The target was a DRBM domain-containing protein from Sistotremastrum, possibly a single domain of it: MDRLKTAIKEYTFSTSRNYLDQVNELAQQKQIDLTWGESRNGPNHDVVWQAWPIVAGKAYPDYNRAGKNIQEAKRNSAQEMISIQGTETK

The starting design was a 64-residue minibinder: SLEEAAKYFKSEELANAFINFVGALENYQRSEKKGFKSPREEEAYIQTVQRAFRRFLKEMAAQQ

In silico complex, binder last:
């Protein structure tokens, strides 16, 4: 996780591209094992999806986020990772 | 720091479970401050905390 945090802090993310894709690409460039945990909660007509990063086989619920579908949940989780690393610059 | 506190546990599994539980709590607190979009969303975040806590208790009981 520390290597991924450092990479995120040093990286300039593009606003014209999906942040989830950029975080996945960044992890691949740094040879960091990044996958995503997934869960759903509730019945089919009232469902909440959640996602969180898994780095080198370890889950990090610090960045767990909900979404209407799994892709939105993953995007929100990636955005949370970026947002938390950026809070030092305020 | 959380990593420093985790060094006092006997096992890597217990230390990781502690870190994950605290992380889940911080995640819930940030989400609460932002506001939940529905009661279902709040329940989902609470369940994440509960799972992390139950895992932590399980690892605590396994440590001897």

The site combined strand, loop and helical surfaces of the target. Binder helix 2 lay along the target loop containing Pro61, Asp62 and Asn64, and reached the target's strand residue Arg65 and helical Glu80. Binder helix 3 crossed target strand residues Asn41, Val48, Gln50 and Ala66, with target Asp46 in an adjoining loop. All structures and outcomes described here were computed rather than measured, by predicting each complex and assessing its interface. Each variant was made from the current lead, which at first was the starting design.

## Variant 1: positions 27, 40 and 47

The mutant combining asparagine 27 to alanine, arginine 40 to serine and glutamine 47 to asparagine was predicted to bind less avidly than the current lead, and was dropped. Binder Ala27 still rested against target Asp62 and Asn64 but lacked the amide that had hydrogen-bonded to their backbone. Binder Ser40 offered target Asp46 a hydrogen bond in place of a salt bridge, and the shorter Asn47 scarcely reached target Asn41. Any of these losses could have contributed.

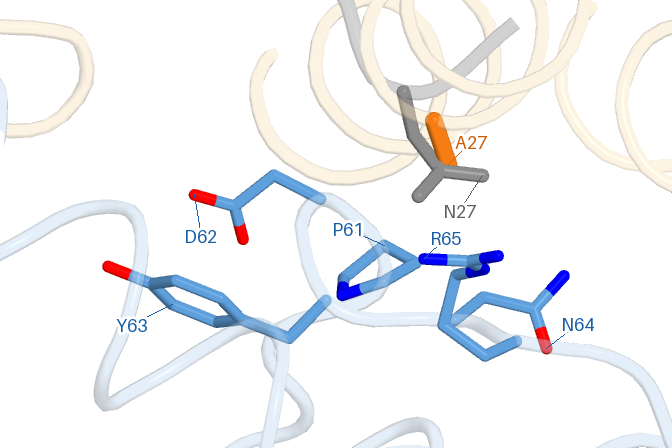
Asparagine 27 to alanine is shown with target Pro61 through Arg65, the old side chain in gray, the new in orange and the target residues in blue. Here and below, any dashes link polar atoms that lie close in one sampled model; the text follows the consensus of the predictions, so the two can differ.

## Variant 2: positions 16 and 40

Adding asparagine 16 to tyrosine and arginine 40 to glutamine was expected to make binding much weaker, so neither was kept. Binder Asn16 had only grazed target Lys58, whereas Arg40 had formed a salt bridge with target Asp46, which neutral glutamine could not reproduce. The variant could not be placed reliably on the target, leaving the cause uncertain.

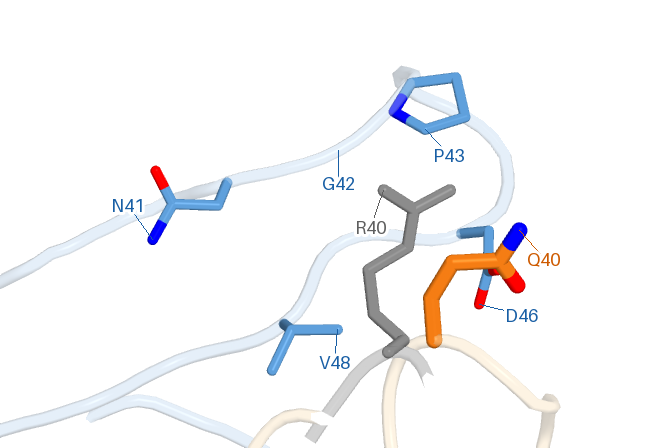
Arginine 40 to glutamine is shown with target Asn41, Asp46 and Val48.

## Variant 3: position 48

For threonine 48 to asparagine, the prediction was tighter binding, and this variant became the current lead. Binder Thr48 had made only marginal contact. Asn48 hydrogen-bonded to the backbone of target Pro61 and packed against target Asn64, probably because its amide reached farther than the threonine hydroxyl. Nearby, binder Arg51 settled against target Trp52.

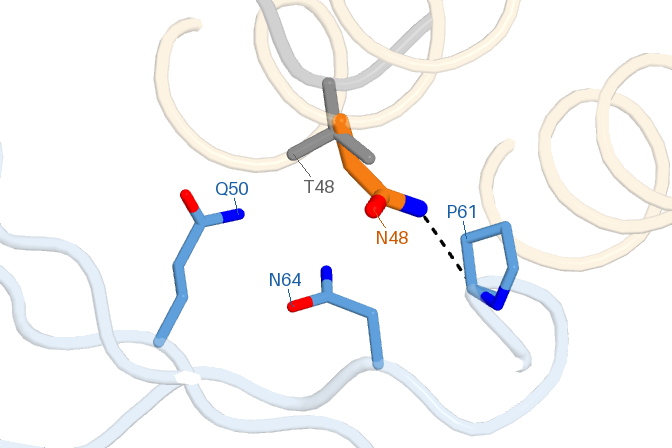
Threonine 48 to asparagine is shown with target Gln50, Pro61 and Asn64.

## Variant 4: positions 20 and 24

The variant with asparagine 20 to valine and alanine 24 to phenylalanine was modelled as the stronger binder, and both edits joined Asn48 in the current lead. Binder Val20 gave up a hydrogen bond to the backbone of target Ala59. However, where binder Ala24 had touched only target Pro61, Phe24 also covered target Trp52 and Asn64, and binder Asn27 gained hydrogen bonds. Aromatic rings pack well against proline and tryptophan, a plausible source of the gain, although the two edits were not tested separately.

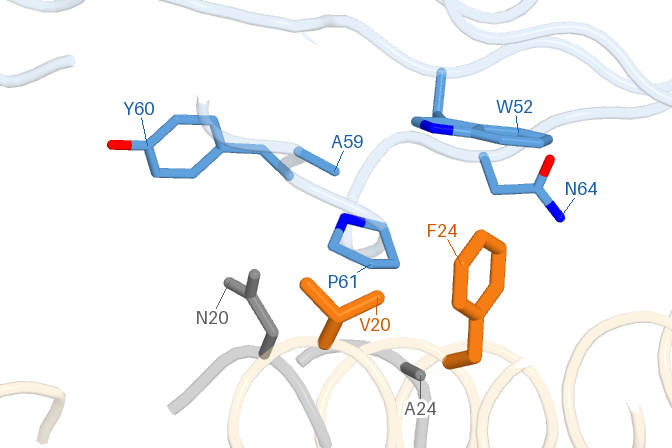
Alanine 24 to phenylalanine and asparagine 20 to valine are shown with target Trp52, Ala59, Pro61 and Asn64.

## Variant 5: position 45

With tyrosine 45 to aspartate, the binder was expected to bind far less avidly, and the tyrosine stayed. Binder Tyr45 had packed against target Ala66 and hydrogen-bonded to its backbone. No dependable arrangement emerged for the variant, but a short, charged side chain would presumably have struggled to replace either interaction.

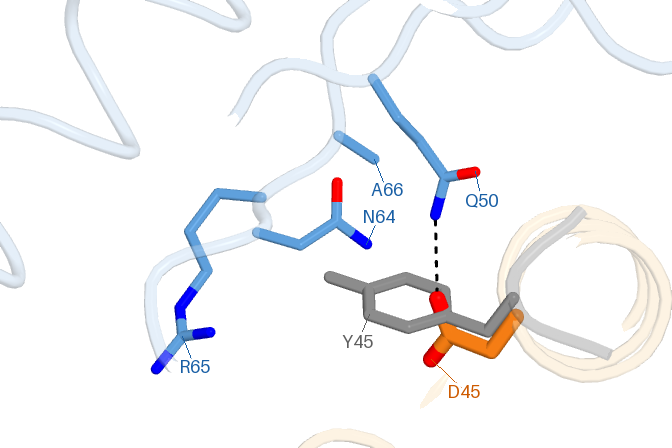
Tyrosine 45 to aspartate is shown with target Gln50, Asn64, Arg65 and Ala66.

## Variant 6: positions 12, 30 and 40

The mutant carrying glutamate 12 to tryptophan, arginine 30 to methionine and arginine 40 to histidine was predicted to bind far less avidly, and was discarded. Binder Glu12 had been peripheral, but Arg30 had paired with target Asp62, and binder Arg40 had lain against target Asp46 and Val48. Removing two positive charges near acidic residues may have been costly, though the modelled complex was too uncertain to show this.

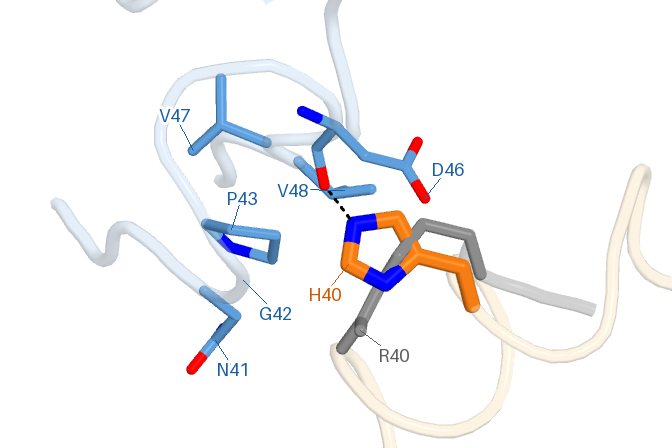
Arginine 40 to histidine is shown with target Asn41, Asp46 and Val48.

## Variant 7: positions 24, 27 and 45

Introducing phenylalanine 24 to histidine, asparagine 27 to tyrosine and tyrosine 45 to tryptophan made computed binding much weaker, and the current lead stood. The edits replaced the ring against target Trp52, the amide bonded to the target loop and the hydroxyl-bearing ring at target Ala66. With three contacts altered and no convincing placement of the binder, the loss could not be apportioned.

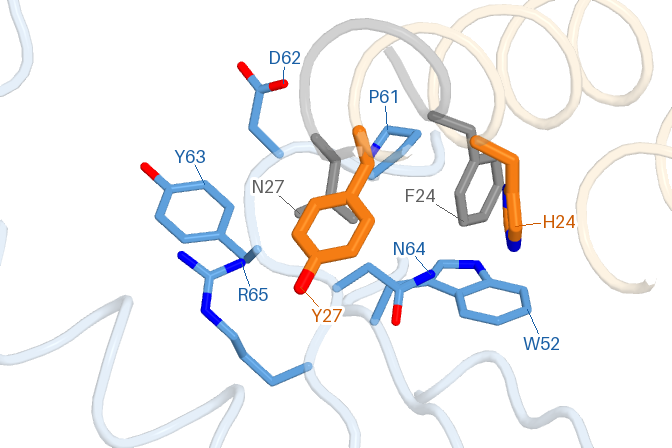
Asparagine 27 to tyrosine and phenylalanine 24 to histidine are shown with target Trp52 and Pro61 through Arg65.

## Variant 8: positions 40 and 41

For arginine 40 to glycine with glutamate 41 to tyrosine, predicted binding was about that of the current lead, and neither edit was adopted. Binder Gly40 lost the contact with target Asp46 and only brushed target Val48. Binder Tyr41 kept the glutamate's contact with target Ala66 and extended to Val48, so its ring may have compensated for the missing arginine.

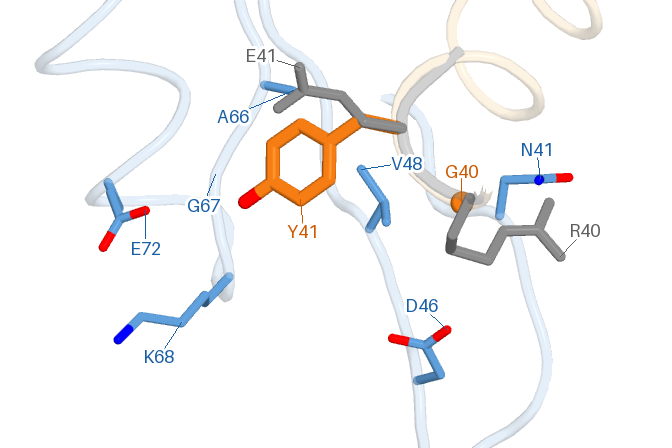
Glutamate 41 to tyrosine and arginine 40 to glycine are shown with target Asp46, Val48 and Ala66.

## Variant 9: position 31

The serine 31 to glutamate variant was modelled as neither stronger nor weaker, and was set aside. Binder Ser31 had hardly met target Arg65, while Glu31 packed against it and formed a salt bridge. The bridge between binder Lys34 and target Glu80 disappeared, however, so one ion pair may simply have replaced another.

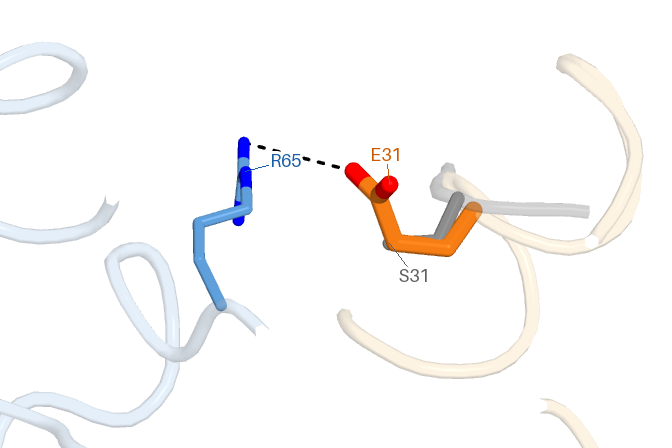
Serine 31 to glutamate is shown with target Arg65.

## Variant 10: position 26

With glutamate 26 to asparagine, the binder was expected to bind much as before, and the edit was not kept. Binder Glu26 had placed a negative charge close to target Asp62. Neutral Asn26 removed that pairing but made little contact, suggesting that relief of the repulsion alone was worth little.

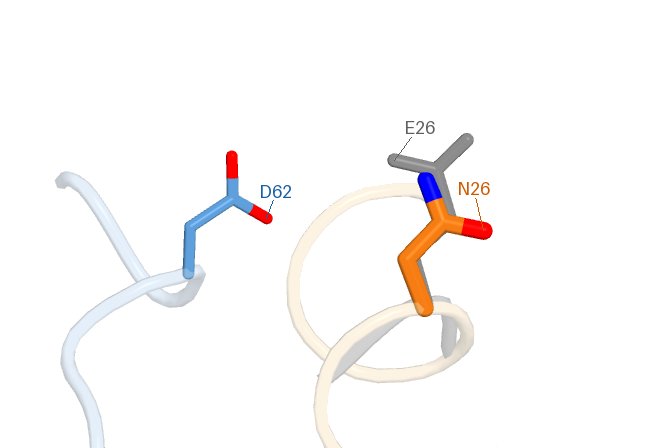
Glutamate 26 to asparagine is shown with target Asp62.

## Variant 11: position 27

The asparagine 27 to glutamine mutant was predicted to bind far less avidly than the current lead, and was rejected. Binder Asn27 had hydrogen-bonded to the backbone of target Pro61, Asp62 and Asn64. Gln27 still touched these residues but bonded only to Asn64, and the binder's contacts from Lys34 and Glu41 to target Glu80 and Ala66 were lost. One extra methylene apparently moved the amide out of register with the loop.

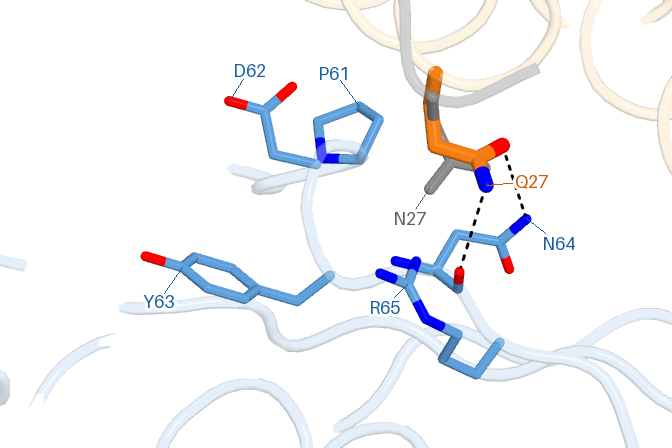
Asparagine 27 to glutamine is shown with target Pro61 through Arg65.

## Variant 12: position 45

Changing tyrosine 45 to threonine was expected to make binding much weaker, so the current lead was retained. Binder Thr45 found a hydrogen bond to target Gln50 but gave up both the packing and the backbone bond at target Ala66. Binder Lys34 also lost its bridge to target Glu80. A new polar contact seemed a poor substitute for the tyrosine's reach.

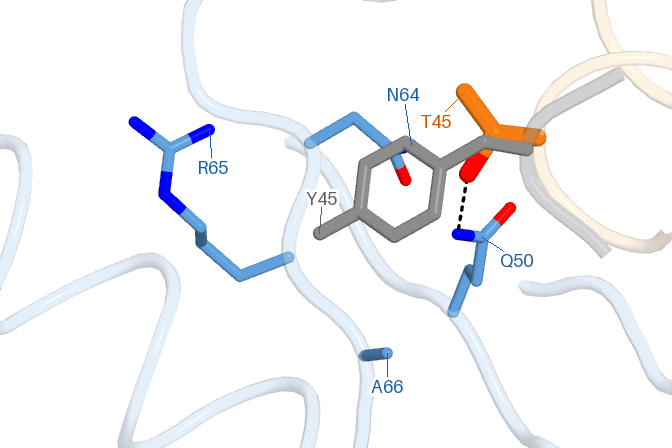
Tyrosine 45 to threonine is shown with target Gln50, Asn64, Arg65 and Ala66.

## Variant 13: positions 45 and 51

For tyrosine 45 to leucine with arginine 51 to phenylalanine, the prediction was much looser binding, and both edits were dropped. Binder Arg51 had only skimmed target Ser39, whereas leucine lacked the hydroxyl with which Tyr45 could bond to target Ala66. The result agreed with the other replacements of Tyr45, but the second edit and an unreliable structure prevented a firm assignment.

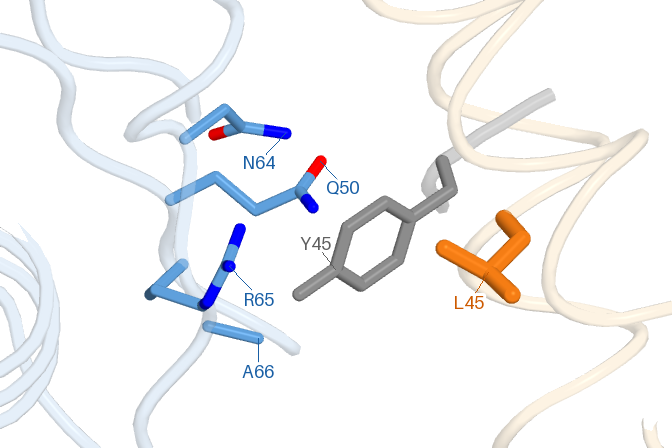
Tyrosine 45 to leucine is shown with target Gln50, Asn64, Arg65 and Ala66.

## Variant 14: position 26

Built from the current lead, the glutamate 26 to leucine variant was computed to be about its equal, and was not carried forward. Binder Leu26 removed the like charge beside target Asp62 but made no lasting contact, and binder Arg30 lost its salt bridge to that aspartate. Again, neutralizing this position brought no evident benefit.

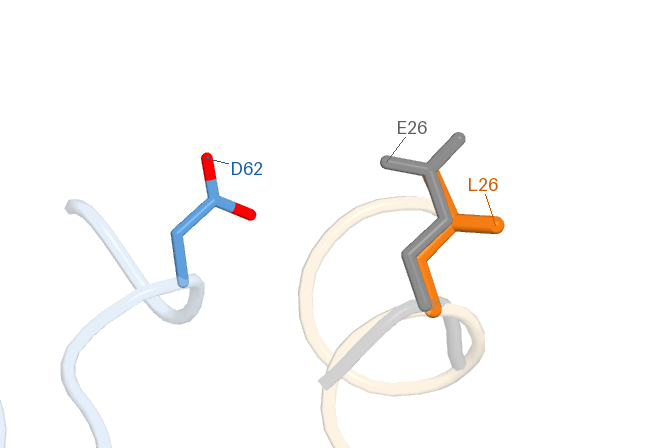
Glutamate 26 to leucine is shown with target Asp62.

## Variant 15: positions 24 and 40

With phenylalanine 24 to isoleucine and arginine 40 to methionine, the binder was expected to bind far less avidly, and neither edit was retained. Branched isoleucine lacked the flat face that binder Phe24 had presented to target Trp52 and Pro61, and methionine offered no charge to target Asp46. Either could have mattered, as the prediction gave no trustworthy view of the new contacts.

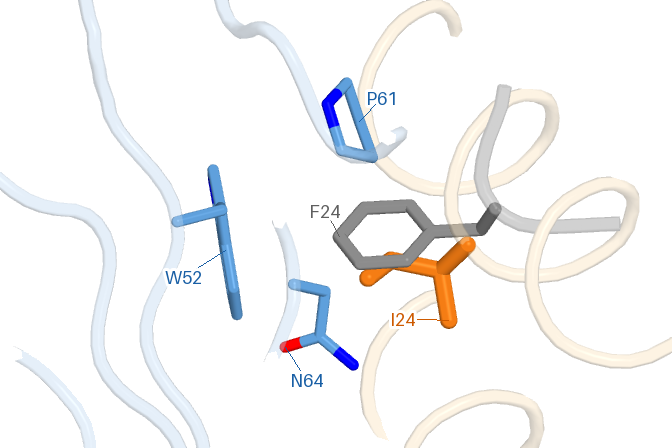
Phenylalanine 24 to isoleucine is shown with target Trp52, Pro61 and Asn64.

## Variant 16: positions 12, 44 and 47

The mutant combining glutamate 12 to tyrosine, alanine 44 to serine and glutamine 47 to serine was predicted to bind far less avidly, and was discarded. Binder Ala44 had nestled against target Asn41 and Val48, and binder Gln47 had also rested on Asn41. A hydroxyl at 44 or a shorter chain at 47 might have spoiled that packing, but the variant's position on the target was unresolved.

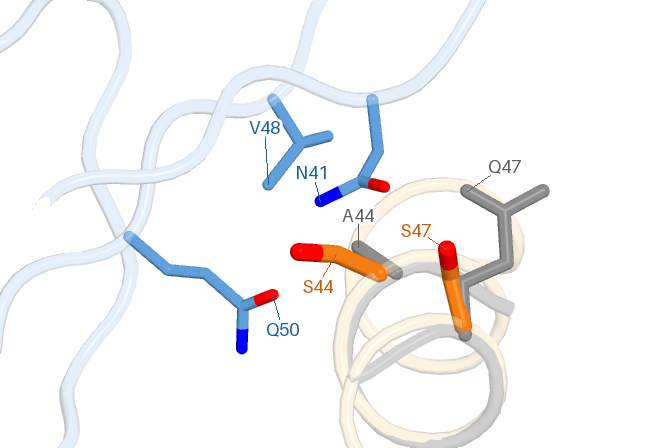
Alanine 44 to serine and glutamine 47 to serine are shown with target Asn41, Val48 and Gln50, with the variant laid onto the earlier design's pose.

## Variant 17: position 34

Changing lysine 34 to isoleucine made essentially no difference to predicted binding, and the lysine stayed. Binder Lys34 had formed a salt bridge with target Glu80 while sitting near the like-charged target Arg65. Ile34 engaged neither steadily, so the lost attraction and the lost repulsion may have cancelled.

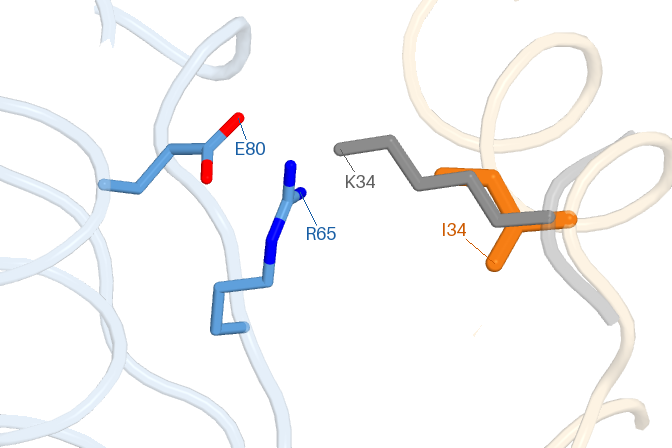
Lysine 34 to isoleucine is shown with target Arg65 and Glu80.

## Variant 18: positions 23 and 40

For glycine 23 to proline with arginine 40 to leucine, modelled binding was looser, and the current lead was unchanged. Binder Pro23 gained packing against target Pro61, while binder Leu40 kept contact with target Asp46 but lost Val48. Proline lacks a backbone amide hydrogen and may have strained helix 2, although its effect could not be separated from that of the leucine.

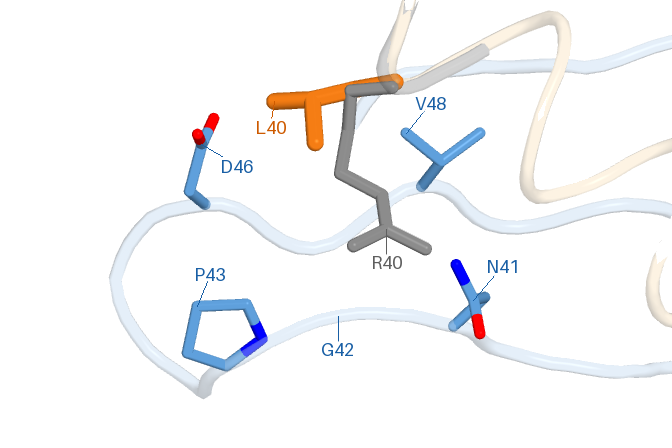
Arginine 40 to leucine is shown with target Asn41, Asp46 and Val48.

## Variant 19: positions 16, 26 and 34

The variant with asparagine 16 to aspartate, glutamate 26 to arginine and lysine 34 to arginine was predicted to be the stronger binder, and became the current lead. Binder Arg26 turned the repulsion at target Asp62 into a salt bridge, which neither neutral replacement could have done. Binder Arg34 kept the bridge to target Glu80 and packed against target Arg65 despite their like charges, as flat guanidinium groups can. Binder Asp16 only just reached target Lys58. The gain belonged to the combination, since no edit was isolated.

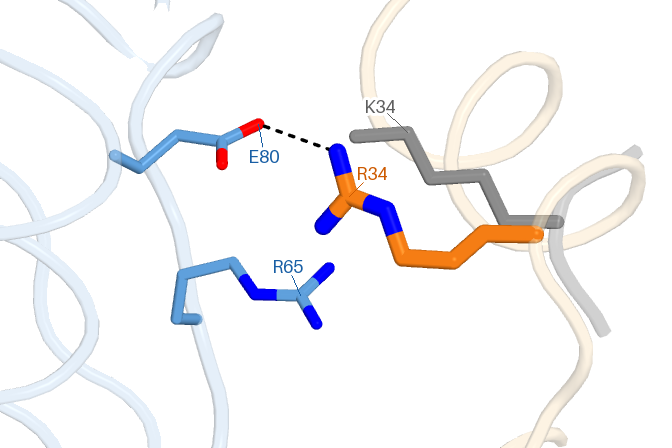
Lysine 34 to arginine is shown with target Arg65 and Glu80.

## The final design

Variant 19 was the best design overall: SLEEAAKYFKSEELADAFIVFVGFLRNYQRSEKRGFKSPREEEAYIQNVQRAFRRFLKEMAAQQ

It differed from the start by binder Asp16, Val20, Phe24, Arg26, Arg34 and Asn48. It was predicted to bind far better than the starting design, and its interface was modelled with confidence.

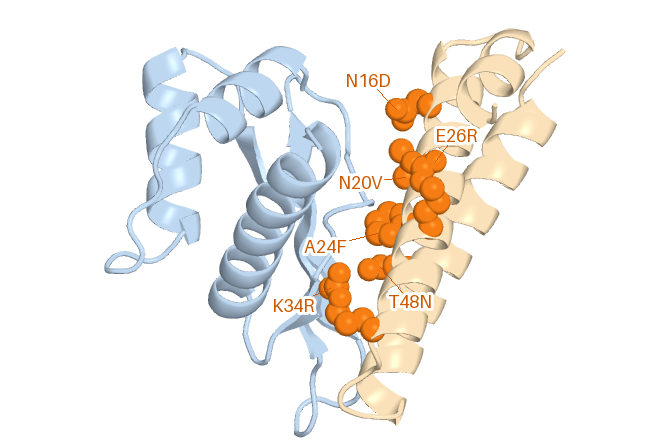
The whole final complex is shown with the target in pale blue, the binder in pale orange and the side chains that differ from the start as orange spheres.

On binder helix 2, the predictions favored asparagine at 27, whose short amide matched the backbone of the target loop, and phenylalanine at 24, against target Trp52, Pro61 and Asn64. Around this core, the favored design presented arginines at 26 and 30 to target Asp62 and another at 34 to target Glu80, although binder positions 26, 31 and 34 tolerated other side chains.

On binder helix 3, they favored tyrosine at 45, supplying both a ring and a hydrogen bond at target Ala66. Asparagine was preferred to threonine at 48, where its partners in the final complex had shifted to target Ser39 and Gln50. The small binder Ala44 lay against target Asn41, Val48 and Gln50, and binder Arg40 paired with target Asp46. That arginine was never edited alone, and was replaced without penalty only alongside tyrosine at 41.

The changes the predictions most clearly disfavored were lengthening binder Asn27, even to glutamine, and exchanging binder Tyr45 for a short polar residue. Combinations that replaced binder Phe24, put serines at 44 and 47 or introduced proline into helix 2 also fared poorly, while merely neutralizing or trading charged contacts around the core gained nothing.